The target was a DUF5071 domain-containing protein from Spirochaetota.

Target sequence: MELSKNEYPFYKPILKDLFEWIQDINWPVARYIVPLLIKSGKDVLPIVKEILDSTDDVWKYWTLTCVISEMPPDILKGLEPDLLRIKNNPTTSEIMEELPQIALELLEKI

Starting nanobody, numbered sequentially along the chain: DVQLVESGGGLVQAGGSLGLSCAASGTIRIIIIMGWYRQAPGKQREMVATSLIGGSTYYADSAKGRFTISRDNAKNTVYLQMNSLKPEDTAVYYCNYLAVTAGDELDNYWGQGTQVTVSS

In silico complex, binder last:
Amino acid sequence: MELSKNEYPFYKPILKDLFEWIQDINWPVARYIVPLLIKSGKDVLPIVKEILDSTDDVWKYWTLTCVISEMPPDILKGLEPDLLRIKNNPTTSEIMEELPQIALELLEKI
Amino acid sequence: DVQLVESGGGLVQAGGSLGLSCAASGTIRIIIIMGWYRQAPGKQREMVATSLIGGSTYYADSAKGRFTISRDNAKNTVYLQMNSLKPEDTAVYYCNYLAVTAGDELDNYWGQGTQVTVSS
């Protein structure tokens, strides 16, 4: 049975709970959840915006590098203001997590 | 290989209760989602209740307050307690596991379904 056909969009109500499992990509279950998040496409954007507004900068790192980096440019455009904020006006902790460079790289794909 | 076996279906009077169970055979390493779906004649299959790894649960609006999903992780078994049954709950009920098995691949597994019939 094909994974994508029967599970999308039924993941929409639980996407926020699924994102909590990638707060640390080294958690054993995270690698199985990442593909589900990528497959959800633009439906992740409201949740990603919440993550990027949070104080968990490691969570931002994994969200951007493992999920958002795999998205097509038209979906990335939905995060342009958030990525510009991180690039141009990062917090000290965001700098320590290398988020401005990640944001720059993602902005270049738009 | 993993196979899912549902049980507990049958005929019940409106207002009654029925408990479904679904057990998995075979080797499962991780179960991400355990869920119950149903399909009435002439309708699309719909989610009824979902239990996510970590314990979060979700219900369709038609099931909220009447149905309860629960799980026994040691037995790889999911349950659906259905109370206050209505004729519109009549359907074939399917369990679904989104799970990682011995092959380290995430896949969906579906049971064969169990008929629930609610008479007025």
């Amino acid at each position: 049975m094909e994974l994508s056909k029967n599970e999308y969009p039924f993941y929409k109500p639980i996407l926020k709970d699924l994102f909590e499992w990638i707060q640390d990509i080294n958690w054993p279950v995270a690698r199985y959840i990442v593909p589900l998040l990528i497959k959800s496409g633009k439906d992740v954007l409201p949740i990603v915006k919440e993550i990027l507004d949070s104080t968990d900068d490691v969570w931002k790192y994994w969200t951007l590098t493992c999920v958002i980096s795999e998205m097509p440019p038209d979906i990335l455009k939905g995060l342009e203001p958030d990525l510009l904020r991180i690039k141009n006006n990062p917090t000290t902790s965001e700098i320590m997590e290398e988020l401005p460079q990640i944001a720059l790289e993602l902005l270049e794909k738009i | 290989d993993v196979q899912l076996v549902e049980s507990g279906g049958g005929l019940v009077q409106a207002g009654g209760s029925l408990g479904l169970s679904c057990a998995a055979s075979g080797t499962i390493r991780i179960i991400i989602i355990m869920g119950w779906y149903r399909q009435a004649p002439g309708k699309q299959r719909e989610m009824v209740a979902t239990s996510l790894i970590g314990g979060s649960t979700y219900y369709a609006d038609s099931a909220k307050g009447r149905f309860t999903i629960s799980r026994d992780n040691a037995k790889n078994t999911v349950y659906l307690q259905m109370n206050s049954l209505k004729p519109e709950d009549t359907a074939v009920y399917y369990c679904n596991y989104l799970a990682v098995t011995a092959g380290d691949e995430l896949d969906n597994y579906w049971g064969q379904g169990t008929q629930v019939t609610v008479s007025s």

Every structure and binding outcome here was computed, and nothing was measured.

## Position 52

The first mutant changed L to D at position 52, in CDR2, where the leucine lay against target D17 and L18. It was a much poorer predicted binder than the incumbent, the starting design, and could not be placed reliably. The carboxylate probably both repelled D17 and removed a nonpolar partner for L18.

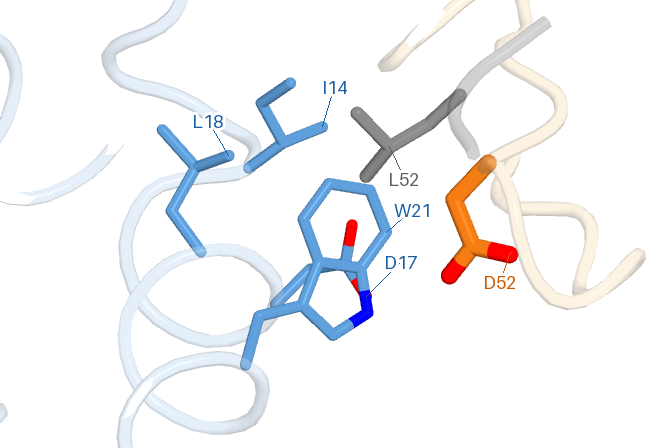
L to D at position 52 near target D17 and L18, with the old side chain gray, the new one orange and target residues blue. These views use one predicted model apiece and draw its polar contacts as dashes; the text counts only contacts that most of the models share.

## Position 32

CDR1 took I to M at position 32, where the isoleucine only grazed target V29, Y32 and I33. The result was a poorer predicted binder. Methionine rested against target V29 and I33, binder Y37 reached target F10, and binder D107 formed a salt bridge with target K5. These gains left the decline unexplained.

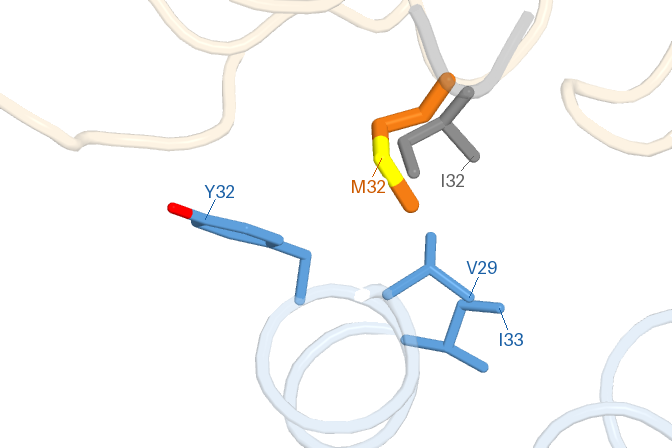
I to M at position 32, beside target V29, Y32 and I33.

## Positions 30, 54 and 100

This mutant combined I to R at position 30, G to D at position 54 and V to L at position 100. Binder I30 and V100 had both leaned on target Y32, while G54 brushed target W21. It was a far poorer predicted binder, with no dependable placement. New charges beside aromatic rings may have been costly, but no mutation was isolated.

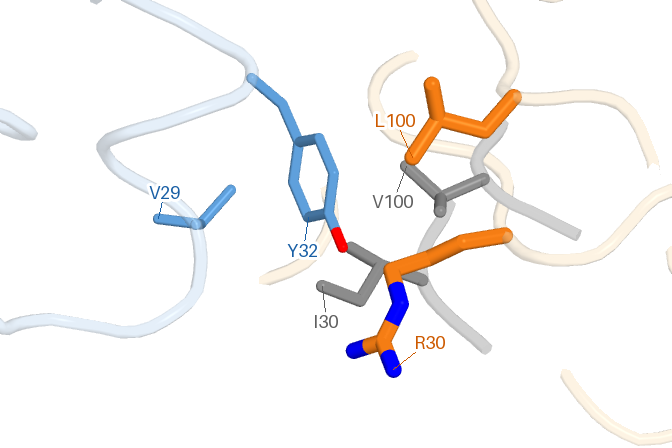
I to R at position 30 and V to L at position 100, near target V29 and Y32.

## Positions 33, 98 and 104

Next came I to V at position 33, L to F at position 98 and D to L at position 104. Binder I33 had touched target Y11, and L98 target Y11 and L36. In CDR3, D104 had made a salt bridge to target R31 and a hydrogen bond to target Y32. Together they gave a much poorer predicted binder whose position was unresolved. Either altered nonpolar fit or the lost polar bonds could have been responsible.

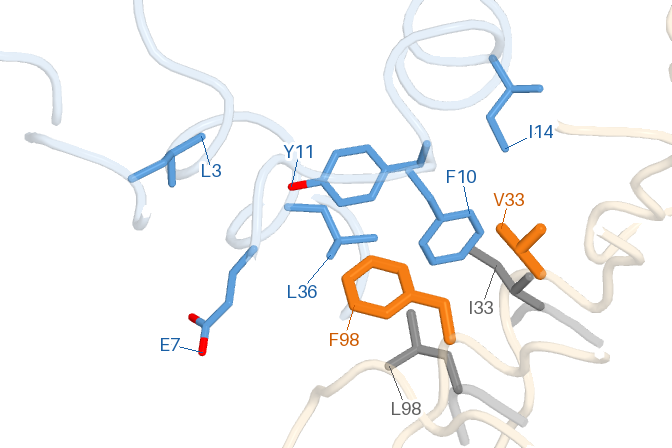
L to F at position 98 and I to V at position 33, near target Y11, I14 and L36.

## Positions 29, 32 and 104

The mutations were R to L at position 29, I to H at position 32 and D to M at position 104. Binder R29 had hydrogen-bonded to target Y32 while sitting near the like-charged target R31; I32 was peripheral, and D104 bonded to both those target residues. This was a far poorer predicted binder, lacking a trustworthy pose. Any relief of repulsion may have been outweighed by losing the polar bonds.

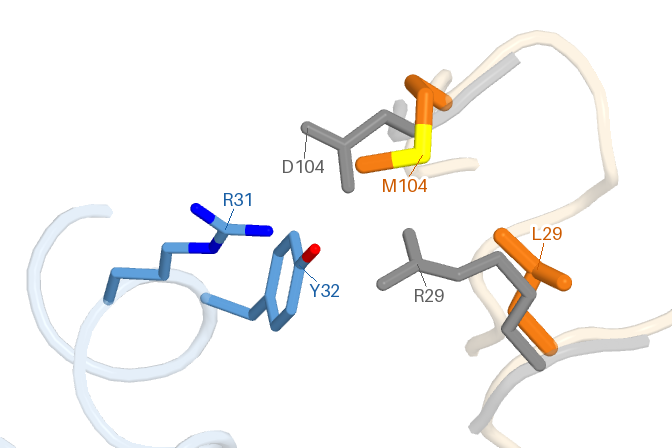
D to M at position 104 and R to L at position 29, laid onto the incumbent's pose near target R31 and Y32.

## Positions 29, 98 and 106

Here R to E at position 29 joined L to H at position 98 and L to M at position 106. Binder R29 had bonded to target Y32, L98 had met target Y11 and L36, and L106 target Y32 and L36. The mutant was a comparable predicted binder and was not carried forward. In a shifted pose, E29 had no lasting contact, H98 and M106 kept their predecessors' partners, and binder Y37 and R45 reached target F10. Preserved packing probably helped, though gains and losses may have cancelled.

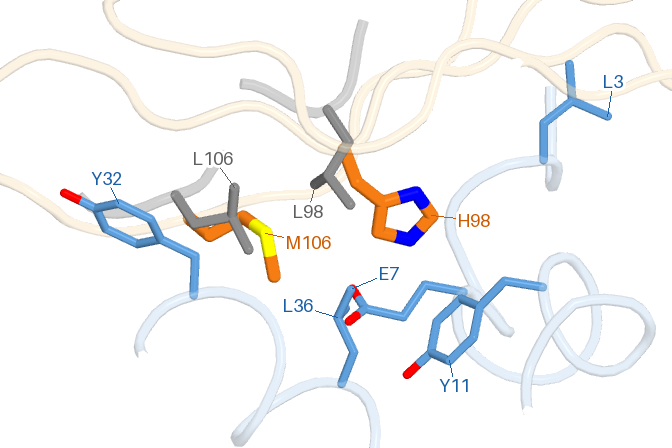
L to M at position 106 and L to H at position 98, near target Y11, Y32 and L36.

## Positions 52, 58 and 104

This mutant carried L to E at position 52, Y to H at position 58 and D to L at position 104. Binder L52 had covered target D17 and L18, and D104 had held target R31 and Y32. Binder Y58 had lain along target P13, I14 and D17, hydrogen-bonding to D17 and the P13 backbone. A much poorer predicted binder resulted, without a credible docked position. An acid beside D17 was again suspect, though not separable from the other mutations.

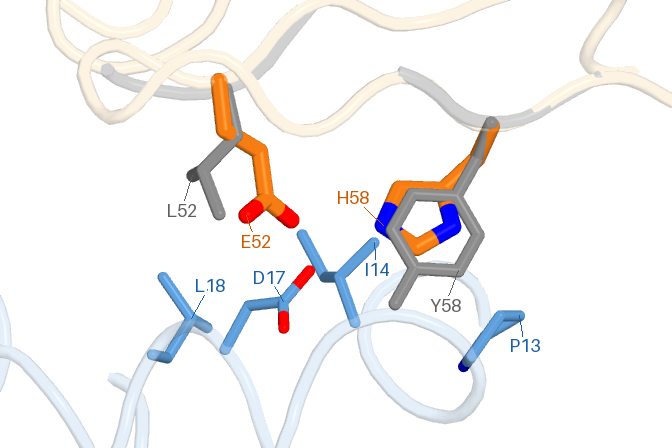
L to E at position 52 and Y to H at position 58, laid onto the incumbent's pose near target P13, I14, D17 and L18.

## Position 98

The sole mutation was L to G at position 98, whose CDR3 leucine contacted target Y11 and L36. The mutant was a far poorer predicted binder, and its placement was uncertain. Glycine probably left a cavity and loosened the loop, whereas histidine had still filled the space.

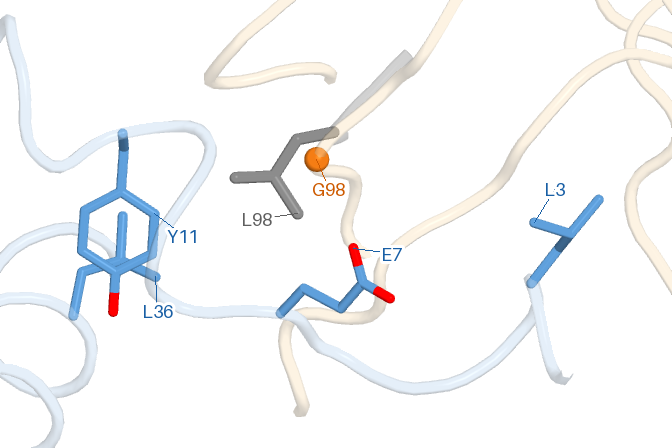
L to G at position 98, near target Y11 and L36.

## Position 33

CDR1 received I to Y at position 33, where the isoleucine touched target Y11. This was a better predicted binder and became the incumbent. Tyrosine spanned target Y11 and I14, while framework residues Y37 and R45 met target F10, with Y37 hydrogen-bonding to its backbone. Binder S56 and Y58 lost their hydrogen bonds to target D17, suggesting that broader nonpolar coverage mattered more.

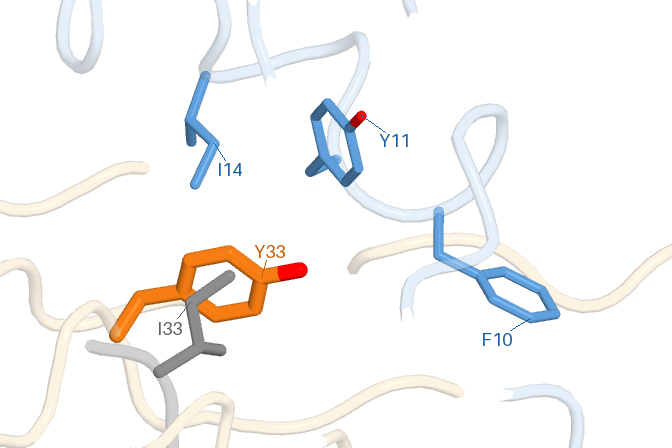
I to Y at position 33, beside target F10, Y11 and I14.

## Positions 33, 104 and 108

Y to I at position 33 came with D to G at position 104 and N to E at position 108. Binder Y33 had spanned target Y11 and I14, D104 had engaged target R31 and Y32, and N108 had skimmed target K5, N6 and E7. It proved a much poorer predicted binder, with no reliable pose. Since the starting design had docked with I33, the lost salt bridge or the new acid near E7 probably contributed.

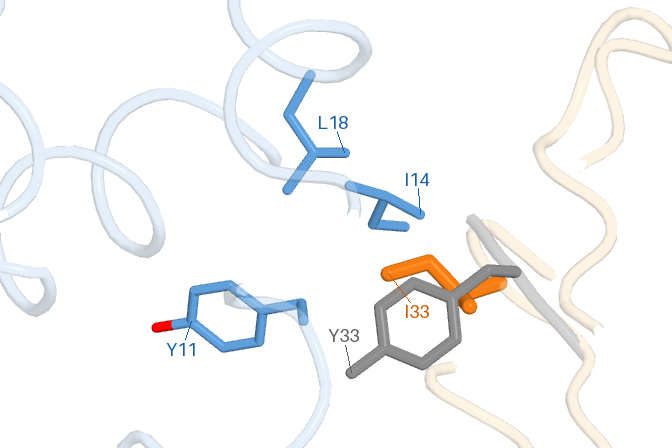
Y to I at position 33, near target Y11, I14 and L18.

## Position 30

The mutation was I to P at position 30, where the CDR1 isoleucine rested on target Y32. It yielded a poorer predicted binder. Proline held no consistent contact, so it likely gave up useful packing and may have distorted the loop.

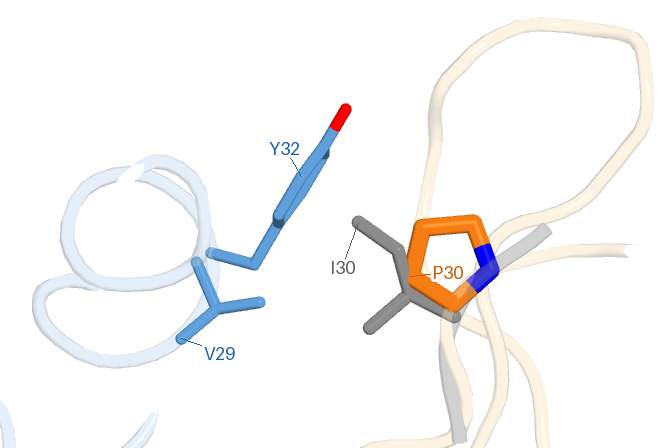
I to P at position 30, near target V29 and Y32.

## Position 29

This mutant changed R to F at position 29, where the arginine now only brushed target Y32. It was a poorer predicted binder than the incumbent. Phenylalanine made the same marginal contact, so the contacts offered no explanation.

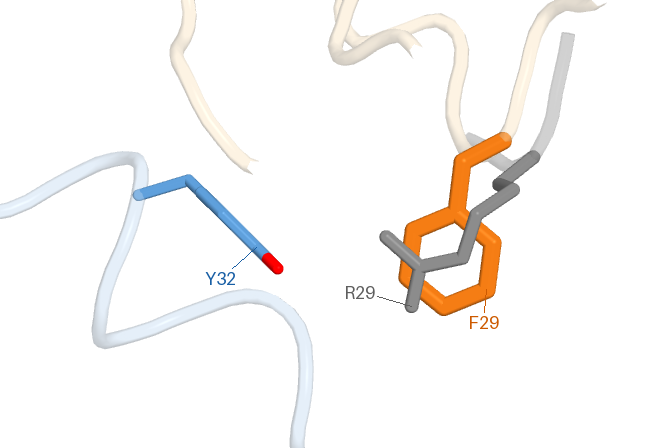
R to F at position 29, beside target Y32.

## Position 58

CDR2 took Y to V at position 58, where the ring lay across target P13 and I14. A poorer predicted binder emerged. Valine reached only I14, against which binder T50 replaced M47. The shorter side chain probably left P13 insufficiently covered.

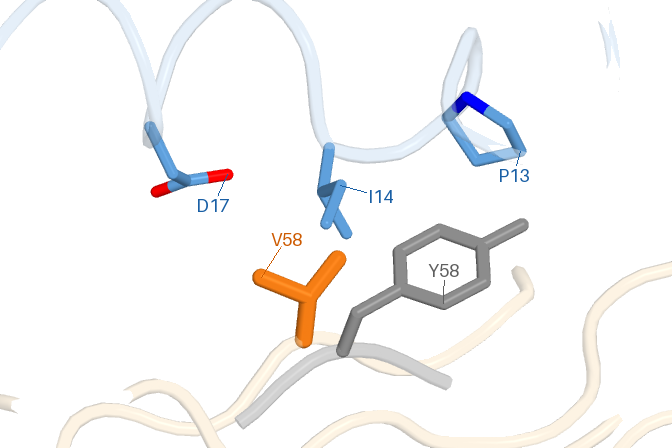
Y to V at position 58, near target P13, I14 and D17.

## Positions 33, 52 and 106

The mutations were Y to W at position 33, L to I at position 52 and L to F at position 106. Binder Y33 had contacted target Y11 and I14, L52 target I14 and D17, and L106 target Y32 and L36. The combination was a better predicted binder, and all its mutations passed into the new incumbent.

W33 extended to target P9, I52 kept the same partners, and F106 retained only Y32. Binder Y37 and N96 also met P9 and L98 reached target Y8, while packing against target F10 was lost. Closer fit around P9 plausibly helped, but no single mutation could be credited.

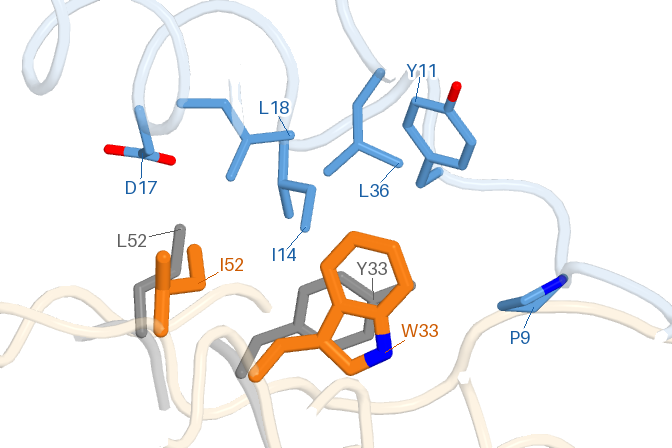
Y to W at position 33 and L to I at position 52, near target P9, Y11, I14 and D17.

## Position 104

Next was D to E at position 104, where the aspartate now just grazed target Y32. The mutant was a poorer predicted binder. Glutamate hydrogen-bonded to Y32, but binder W33, Y37 and N96 all left target P9, and binder R29 approached the like-charged target R31. The new bond apparently did not repay those changes.

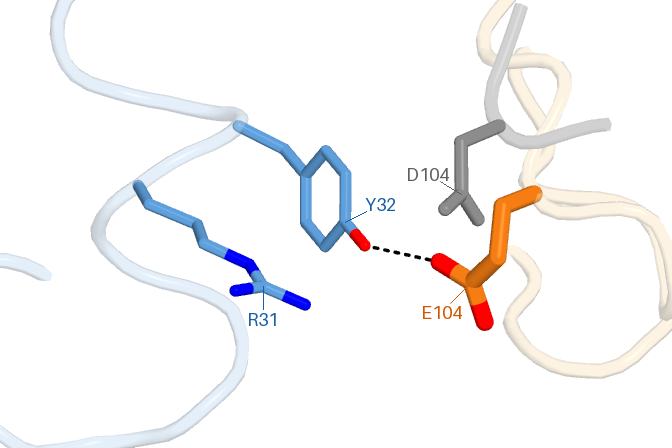
D to E at position 104, near target R31 and Y32.

## Positions 98, 104 and 109

CDR3 received L to W at position 98, D to L at position 104 and Y to A at position 109. Binder L98 had touched target Y8 and L36, D104 had grazed target Y32, and Y109 had no stable partner. This made a much poorer predicted binder. W98 met target E7 and L36, while L104 and A109 added nothing. Framework residues moved onto target F10 as W33 and Y37 left target P9. Crowding by tryptophan was one possible cause, untested alone.

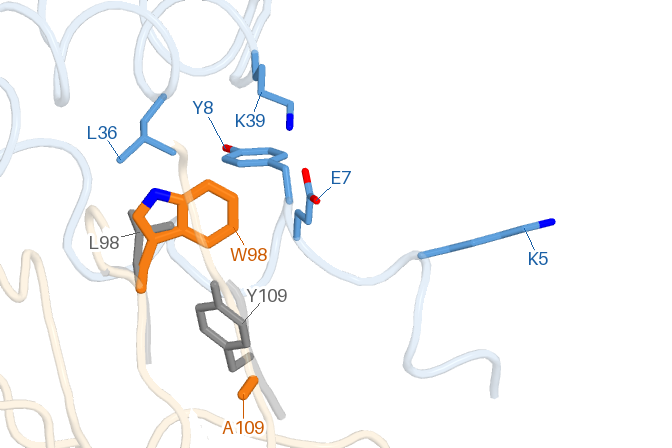
L to W at position 98 and Y to A at position 109, near target E7, Y8 and L36.

## Position 53

The mutation was I to P at position 53, in CDR2. The isoleucine had nestled against target W21 and V29 and hydrogen-bonded to W21 through its backbone. The outcome was a far poorer predicted binder. Proline scarcely reached W21, the pose moved, and binder W33 and Y37 lost target P9. Proline's constrained backbone and short reach probably disrupted both the bond and the packing.

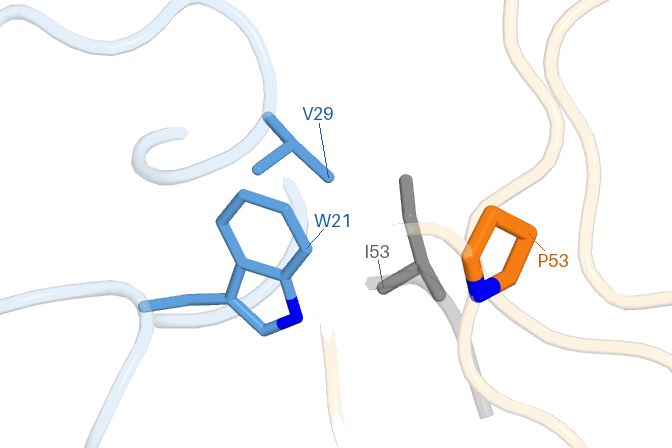
I to P at position 53, beside target W21 and V29.

## Position 33

This mutant changed W to I at position 33, where the tryptophan covered target P9, Y11 and I14. It was a much poorer predicted binder. Isoleucine kept Y11 and I14 but missed P9; the pose shifted, and binder Y37 lost both P9 and its hydrogen bond to the target F10 backbone. The large ring thus appeared to support neighboring contacts too, although tryptophan and tyrosine were never compared in isolation.

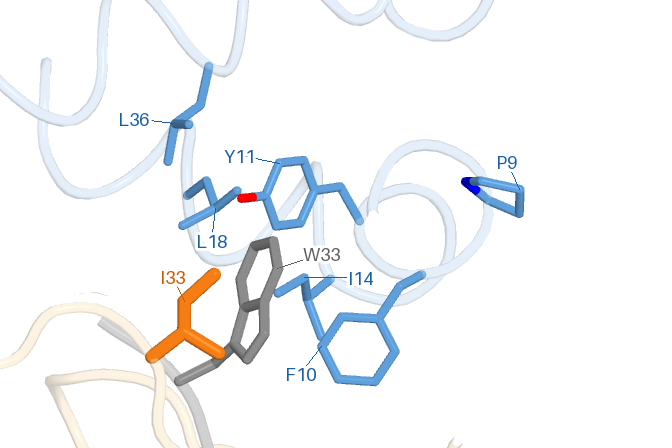
W to I at position 33, near target P9, F10, Y11 and I14.

## What the predictions favored

The best design carried I to W at position 33, L to I at position 52 and L to F at position 106. It was a far better predicted binder than the start, with a moderately confident modelled interface.

Final sequence: DVQLVESGGGLVQAGGSLGLSCAASGTIRIIIWMGWYRQAPGKQREMVATSIIGGSTYYADSAKGRFTISRDNAKNTVYLQMNSLKPEDTAVYYCNYLAVTAGDEFDNYWGQGTQVTVSS

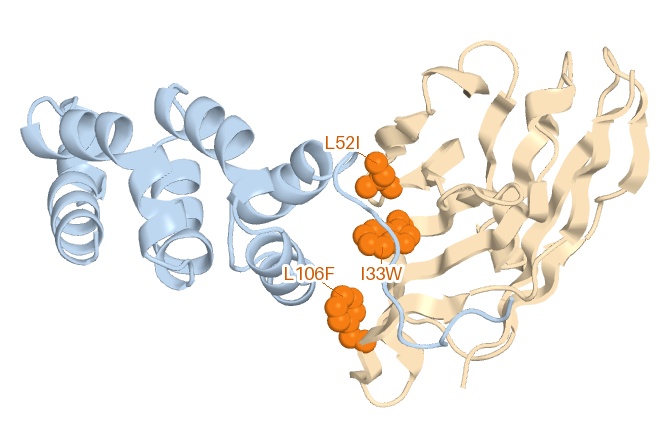
The final complex, with the target pale blue, the binder pale orange and side chains differing from the start as orange spheres.

The predictions favored broad nonpolar coverage of the target loop around P9, Y11 and I14. That meant a large aromatic at binder position 33, supported by framework Y37, M47 and W110. They also favored tyrosine at 58 over target P13 and I14, isoleucine at 53 against target W21 and V29, and leucine or isoleucine at 52. Position 98 suited a medium-sized side chain facing target L36, and nonpolar residues at 30, 100 and 106 had served to cover target Y32.

They disfavored an acid at 52 near target D17, proline at 30 or 53, glycine at 98, and small replacements at 33 or 58. Keeping binder R29, I32 and D104 was the safer choice despite their slight contacts. Every mutant replacing D104 was a poorer predicted binder, though only glutamate was tried alone, and its added hydrogen bond did not make up for lost packing around P9.